Q: The target is a YcfA family protein from Campylobacterales, possibly a single domain of it: MSSILKLIEKIQNQPTNVNYNDIKKILEYFGYELKSVRGSHHKFAKGNETIIIPYHKPIKEIYVTKILNRIKGDKQ

The starting binder is a 125-residue nanobody: QVQLVESGGGLVQPGGSLRLSCAASGFPISGQFMNWVRQPPGKGLEWVSDINFDGSSTTYADSVEGRFTIIRDNDKKMVYLQMTSLKTEDTAVYYCARGLSLRIRGRRNLVITYEGQGTQVTVSS

Modelled complex:
Amino acid sequence: MSSILKLIEKIQNQPTNVNYNDIKKILEYFGYELKSVRGSHHKFAKGNETIIIPYHKPIKEIYVTKILNRIKGDKQ
Amino acid sequence: QVQLVESGGGLVQPGGSLRLSCAASGFPISGQFMNWVRQPPGKGLEWVSDINFDGSSTTYADSVEGRFTIIRDNDKKMVYLQMTSLKTEDTAVYYCARGLSLRIRGRRNLVITYEGQGTQVTVSS
Repeated sequence: MSSILKLIEKIQNQPTNVNYNDIKKILEYFGYELKSVRGSHHKFAKGNETIIIPYHKPIKEIYVTKILNRIKGDKQ
Repeated sequence: QVQLVESGGGLVQPGGSLRLSCAASGFPISGQFMNWVRQPPGKGLEWVSDINFDGSSTTYADSVEGRFTIIRDNDKKMVYLQMTSLKTEDTAVYYCARGLSLRIRGRRNLVITYEGQGTQVTVSS
């Protein structure tokens, strides 16, 4: 199992203690790029698809869930 | 102590219907993708279906699409698999599983973190 798949396994098992760098690694693996940061809002984009991640320590669970839904539906 | 308990399997004739149940305990099911996977006799594990946290998105293997329906009831901590138009090829042990099924470069990658003991489905005339 690749290092990114192990990271995805970790956060789906425990979505309440996820750091931003792990989120960024996952998004980048699926082709997203950080495009802008406004306050706490980190905007990632892949073509016409965008996702905004409010920065927190840890990242709030609702945004971890949104990322998991997004990558589940992504055609890689 | 995570626990997934499958039930509802049995012997059915081709063309028949069956509804599998999965009772979950020991974890917050509402935060998890849930799956059905199966193991045909003498073969490896085969992914069947998954459903997201609130049931708004379901996906199915090509071999079962249109015949099987995955359902969840988060209040009762239950996941179901409604099977219709059963074929002999559907004979397998069916497992309820917690985890994520990802498609990467046309290949399905299963990030399954727990599965139950299974329930046997036998489709035979």

Where do they meet?

A: At a mostly helical site that includes target L5, I8, E9, Q12 and N13, a second stretch from T65 to K72, and neighbouring loops. Numbering is sequential along each chain and follows no antibody scheme. Every structure and binding effect here is computed, not measured.

Q: The starting design is our first reference, and the first step is R105N/N109W, in CDR3. R105 makes a backbone hydrogen bond with target Q76, and N109 rests against target L5. What happens?

A: Predicted binding is essentially unchanged, so the reference stays. N105 has no lasting contact, while W109 still meets target L5. The larger side chain seems tolerated, with no evident benefit.

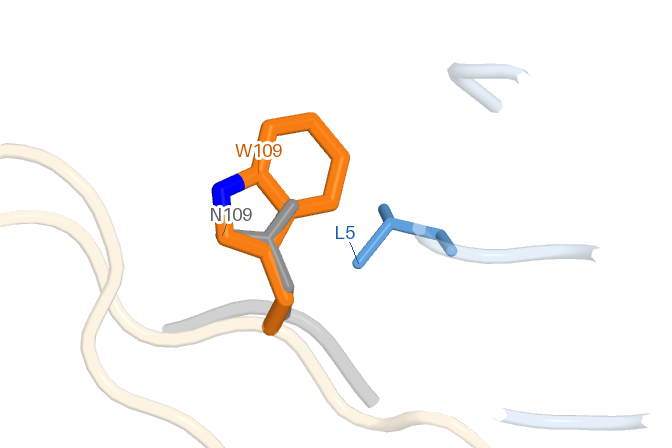
N109W is shown beside target L5, with the old side chain gray, the new one orange and the target residue blue. Dashes in these pictures mark polar contacts in a single prediction; the description keeps to bonds found in a majority of the models.

Q: What about F33I/I112V? F33, in CDR1, lies against target L68, N69 and K72, while I112 grazes target E9.

A: The pair is predicted to impair binding, and the variant cannot be placed reliably. Losing the broad aromatic ring is the likelier cause, though neither edit is isolated.

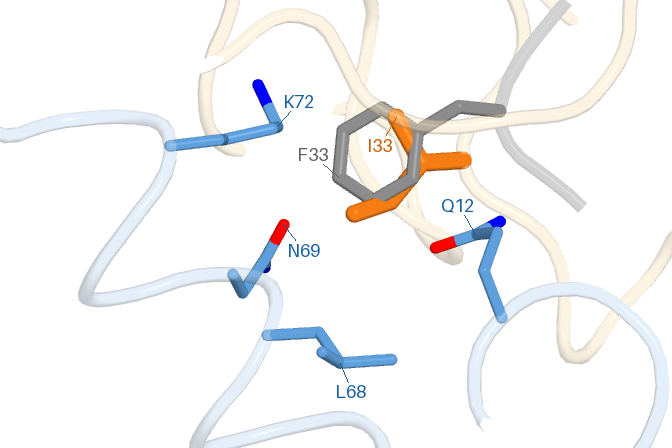
F33I is shown with target Q12, L68, N69 and K72.

Q: R103S/R105L replaces two CDR3 arginines. R103 brushes target D74, K75 and Q76, and R105 has its backbone bond to Q76. How does it fare?

A: It is inferior by the score, with no dependable pose. Removing positive charge near target D74 may matter, but such light contacts explain little.

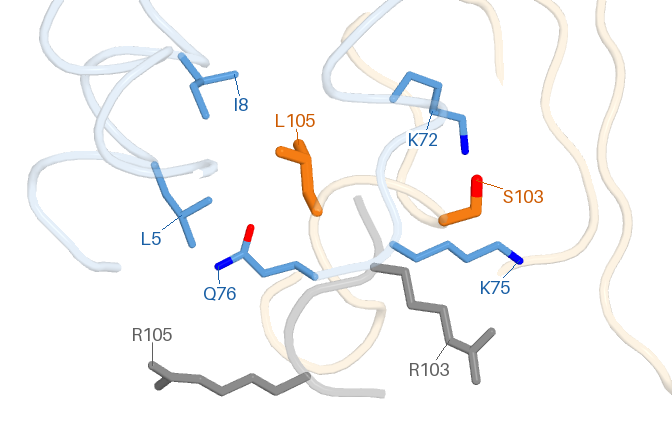
R103S/R105L is overlaid on the reference pose near target K72, K75 and Q76.

Q: And F33T/L100F? F33 covers target L68, N69 and K72. L100 also touches K72, and its backbone bonds to target Q12.

A: This is a predicted loss, and the binding geometry is uncertain. Threonine may cover too little of the helix, or phenylalanine may crowd the leucine's space.

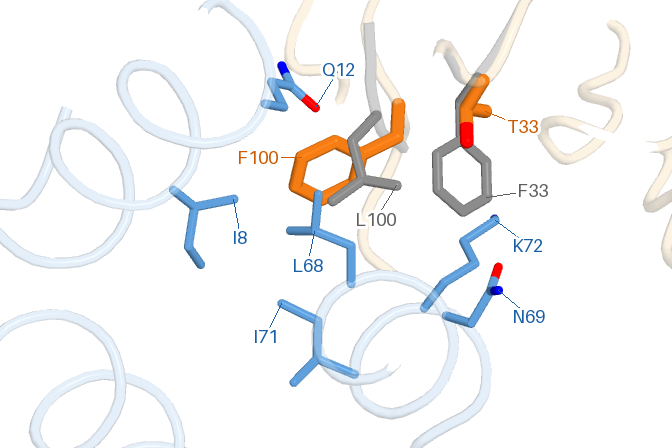
F33T/L100F is superimposed on the reference near target Q12, L68, N69 and K72.

Q: D50, at the edge of CDR2, forms a salt bridge with target K72, and L102 sits against target I8 and I71. What does D50Q/L102D do?

A: Predicted binding is reduced, and no clear pose emerges. Either edit could be responsible: glutamine gives up the charge pairing, and aspartate brings a charge to a hydrophobic patch.

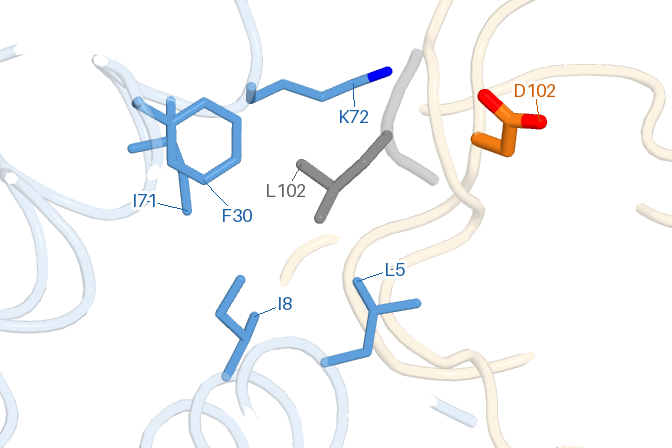
L102D is overlaid on the reference pose near target I8, F30 and I71.

Q: F33M/F53T changes both rings beside target N69. F33 also reaches target L68 and K72, and F53, in CDR2, reaches target T65. The result?

A: A predicted loss, without a trustworthy pose. A flexible methionine and a small threonine probably cannot supply the flat surfaces that the rings lay against this helix.

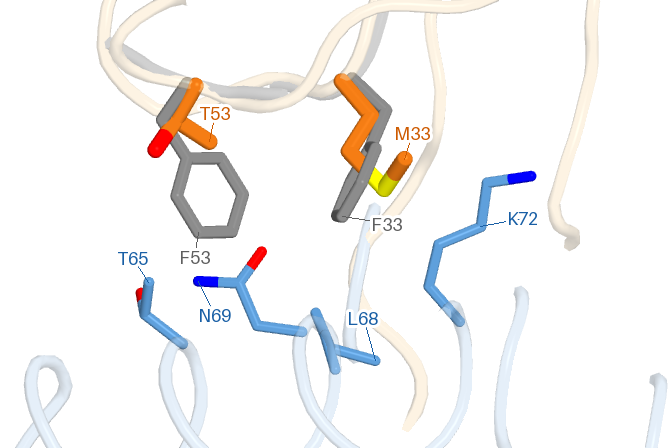
F33M/F53T is superimposed on the reference beside target T65, L68, N69 and K72.

Q: How about L100E/T113Q? L100 contacts target Q12 and K72. T113, late in CDR3, touches target E9 and hydrogen-bonds to target N13.

A: The variant is inferior by the score, and its placement is unresolved. Partly burying a glutamate may be costly, although the glutamine could contribute too.

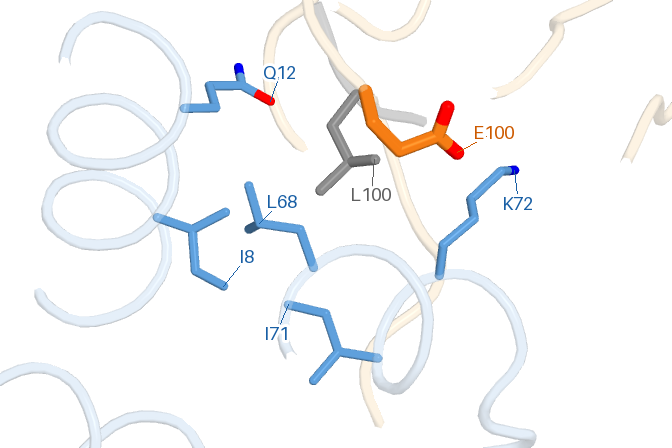
L100E is overlaid on the reference pose among target I8, Q12, L68 and K72.

Q: G31L/T113Y enlarges two residues. G31, in CDR1, has no stable contact, and T113 lies against target E9 and N13. What is predicted?

A: A large predicted gain, making this the reference. L31 now rests on target P15, while Y113 packs against target E9 and hydrogen-bonds to it. Added hydrophobic contact with the proline plausibly helps, but the credit cannot be divided between the edits.

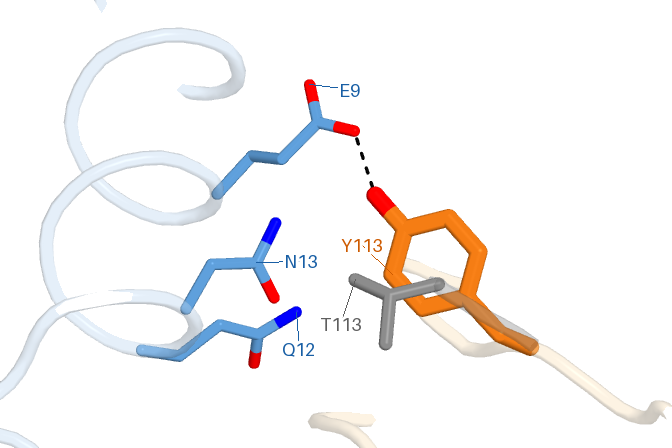
T113Y is shown with target E9, Q12 and N13.

Q: From there, what about L102K/R105L? L102 covers target I8 and I71, while R105 now only skims target Y29 and Q76.

A: Predicted binding is sharply reduced, with no reliable pose. Both charges have now accompanied losses at binder position 102, suggesting that the target's isoleucines need a nonpolar partner.

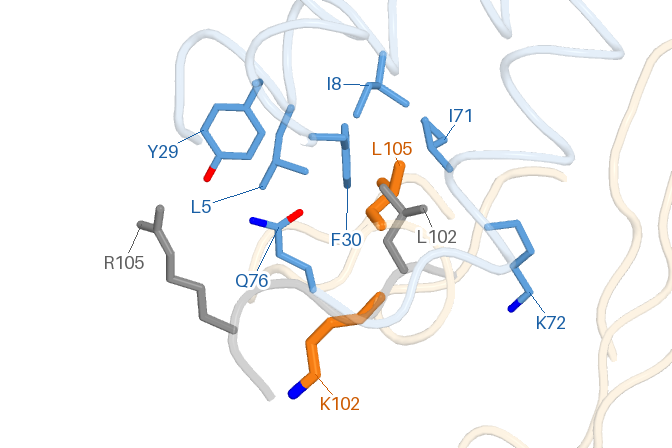
L102K/R105L is superimposed on the reference near target I8, Y29, I71 and Q76.

Q: Next is F53Y/S101A. F53 lies across target T65, L68 and N69, and the backbone of S101 bonds to target K72. How does it compare?

A: It is far inferior by the score and has no settled pose. The added hydroxyl may fit poorly against the helix. Alanine can still make backbone bonds, so any effect from it might come through loop shape.

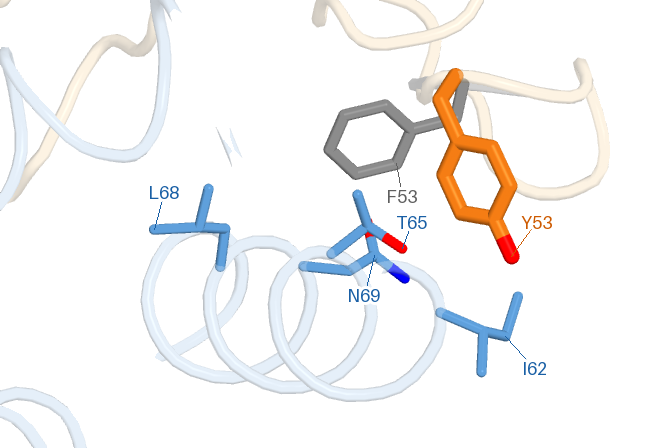
F53Y is shown with target I62, T65, L68 and N69.

Q: F33Y/S57H adds a hydroxyl to the ring touching target L68, N69 and K72. S57, in CDR2, has no steady partner. What follows?

A: Predicted binding is improved, and both edits enter the reference. Y33 stays against target K72 and adds a hydrogen bond to target N69, while H57 makes no consistent contact. Keeping the ring while gaining a polar bond is a plausible explanation, though the edits are not separated.

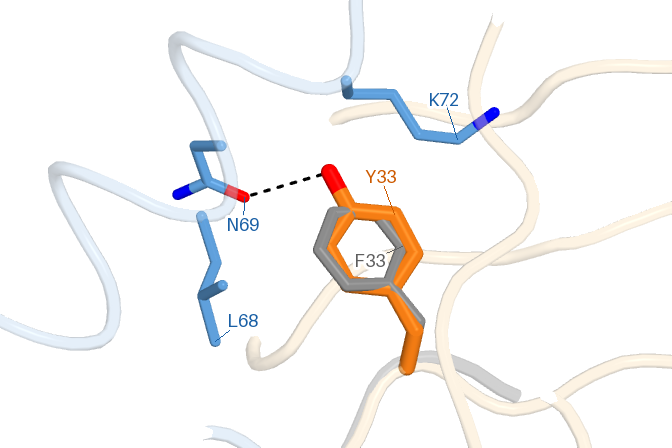
F33Y is shown with target L68, N69 and K72.

Q: And R98H/R107I? R98, at the base of CDR3, now only grazes target N13, and R107 has no regular target contact.

A: The pair is predicted to impair binding severely, leaving the pose uncertain. The contacts do not explain a loss this large.

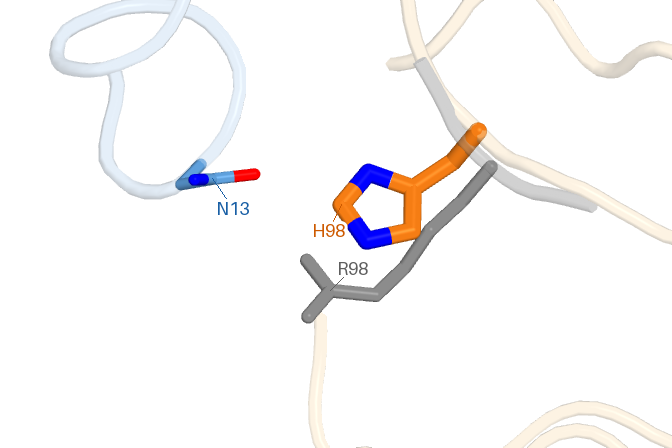
R98H is shown beside target N13.

Q: What of S101N/R105K? S101 has its backbone bond to target K72, while R105 holds no lasting contact in this reference.

A: It brings a predicted loss. N101 only brushes target K72, without the hydrogen bond, and K105 finds no partner. The larger residue at 101 may shift the binder's backbone.

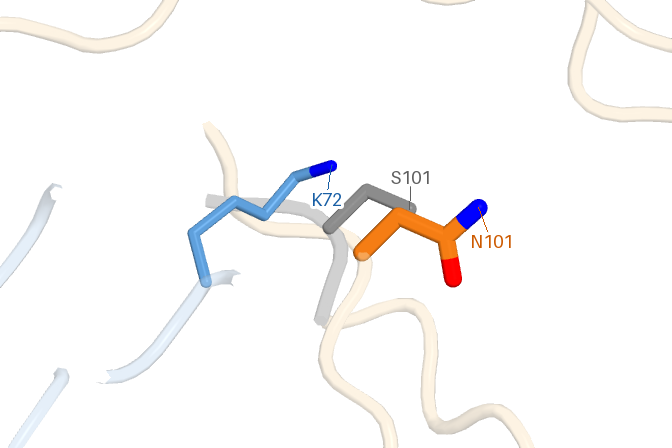
S101N is shown beside target K72.

Q: R98H/Y113T revisits the histidine and restores the original threonine. R98 lightly touches target N13, and Y113 packs and hydrogen-bonds with target E9. What happens?

A: The variant is superior by the score and becomes the reference. H98 still skims target N13, T113 has no stable contact, and binder R103 gains packing against target G73. CDR3 may settle differently, since the local contacts do not account for the gain. The earlier loss with R98H may therefore reflect R107I, or histidine combined with Y113.

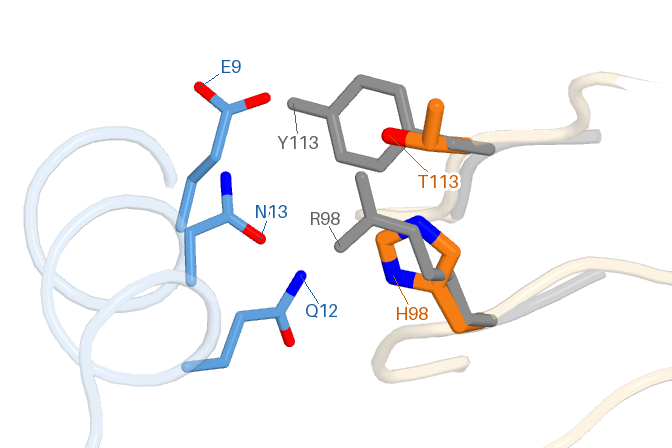
R98H/Y113T is shown with target E9, Q12 and N13.

Q: D50E/T59N alters both flanks of CDR2. D50 pairs with target K72 near the like-charged target D74, which T59 touches. How does that go?

A: There is a large predicted loss. E50 keeps the salt bridge, but N59 loses contact. Binder Y33 and H57 gain bonds to target D74, while H57 leaves target Q76 and binder R103 loses its backbone bond to target K72 and its packing on G73. Even these conservative edits seem to rearrange the contacts along the target's tail.

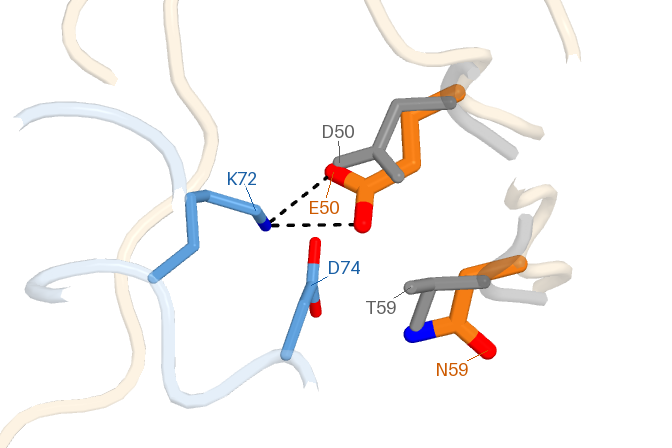
D50E/T59N is shown with target K72 and D74.

Q: Q32, in CDR1, hydrogen-bonds to the backbone of target Q12, and S101 bonds to target K72. What does Q32Y/S101A do?

A: It greatly reduces predicted binding, and no convincing pose remains. Tyrosine probably cannot reproduce the glutamine's bond, but S101A has appeared in another large loss and is also suspect.

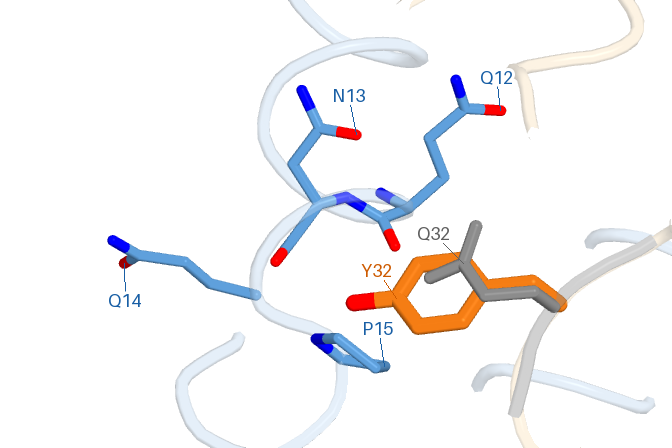
Q32Y is overlaid on the reference pose near target Q12, N13, Q14 and P15.

Q: And L100E/N109P? L100 now rests on target L68 while keeping its backbone bond to target Q12, and N109 touches target L5.

A: This step is far inferior by the score, with unresolved geometry. Glutamate may again be unwelcome in a nonpolar spot, and proline could distort CDR3.

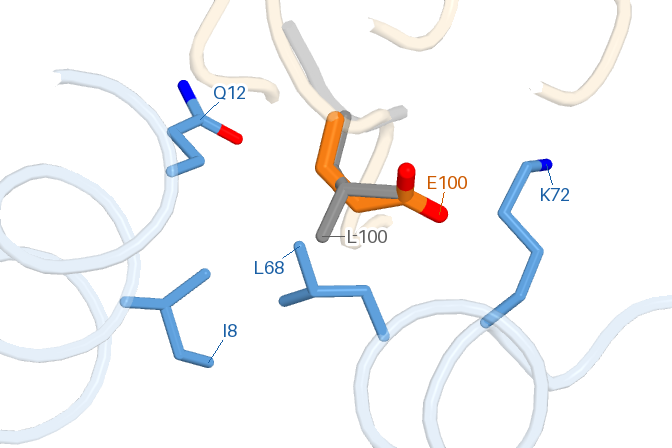
L100E is superimposed on the reference among target I8, Q12, L68 and K72.

Q: What about F53Y/R108I? F53 covers target T65, L68 and N69. R108 forms a salt bridge with target D74, though it lies near the positive target K72.

A: A large predicted loss follows, and the binder cannot be placed with confidence. Isoleucine cannot keep the salt bridge, and tyrosine may again fit poorly.

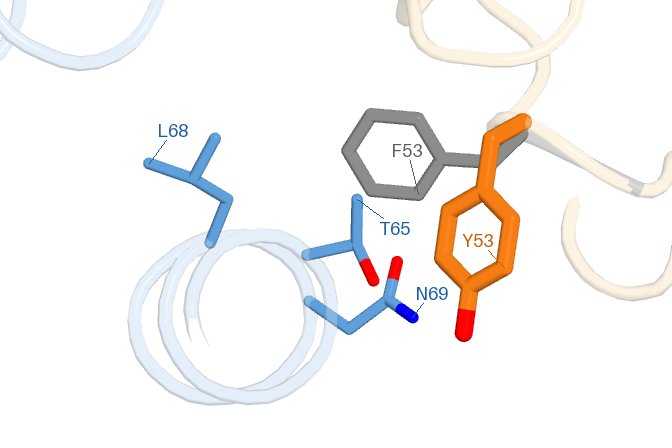
F53Y is overlaid on the reference pose beside target T65, L68 and N69.

Q: F53Y/R108H changes the same ring on the helix, with histidine replacing the arginine that pairs with target D74. The outcome?

A: Predicted binding is again much reduced, with no dependable pose. Histidine is shorter and mostly neutral, so it probably replaces arginine poorly. Every F53Y variant shows a large predicted loss, which casts suspicion on the hydroxyl without isolating it.

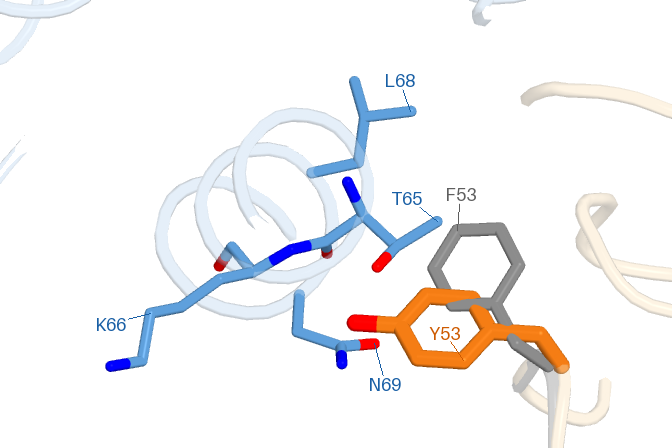
F53Y is superimposed on the reference beside target T65, K66, L68 and N69.

Q: Which design is best overall?

A: The one carrying G31L/F33Y/S57H/R98H: QVQLVESGGGLVQPGGSLRLSCAASGFPISLQYMNWVRQPPGKGLEWVSDINFDGSHTTYADSVEGRFTIIRDNDKKMVYLQMTSLKTEDTAVYYCAHGLSLRIRGRRNLVITYEGQGTQVTVSS

It is far superior to the start by the score, and its interface is predicted with confidence.

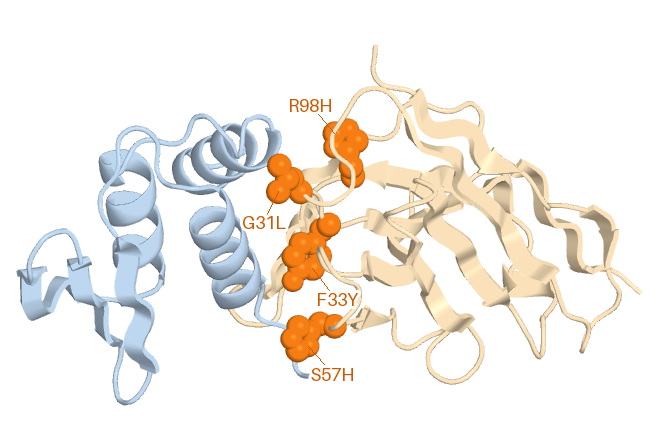
The whole final complex is shown with the target pale blue, the binder pale orange and side chains that differ from the start as orange spheres.

Q: What does this target want from a binder?

A: The predictions favor aromatic rings against the helix bearing target T65 to K72: phenylalanine at binder position 53, and tyrosine at 33, where it can bond to target N69. They favor leucines at binder positions 31, 100 and 102, meeting target P15, L68 and the I8/I71 patch respectively.

Around this packing, the favored design has binder Q32 bonded to the backbone of target Q12, and the CDR3 backbone bonded to target Q12 and K72, with serine kept at 101. Its charges are complementary: binder D50 pairs with target K72, and binder R103 and R108 with target D74. A large residue at binder position 113 appears unnecessary.

Because the edits come in pairs, individual preferences remain inferences. Still, the predictions argue against charge at binder positions 100 and 102, nonaromatic residues at 33, tyrosine at 53, and disturbing the contacts around target K72 and D74.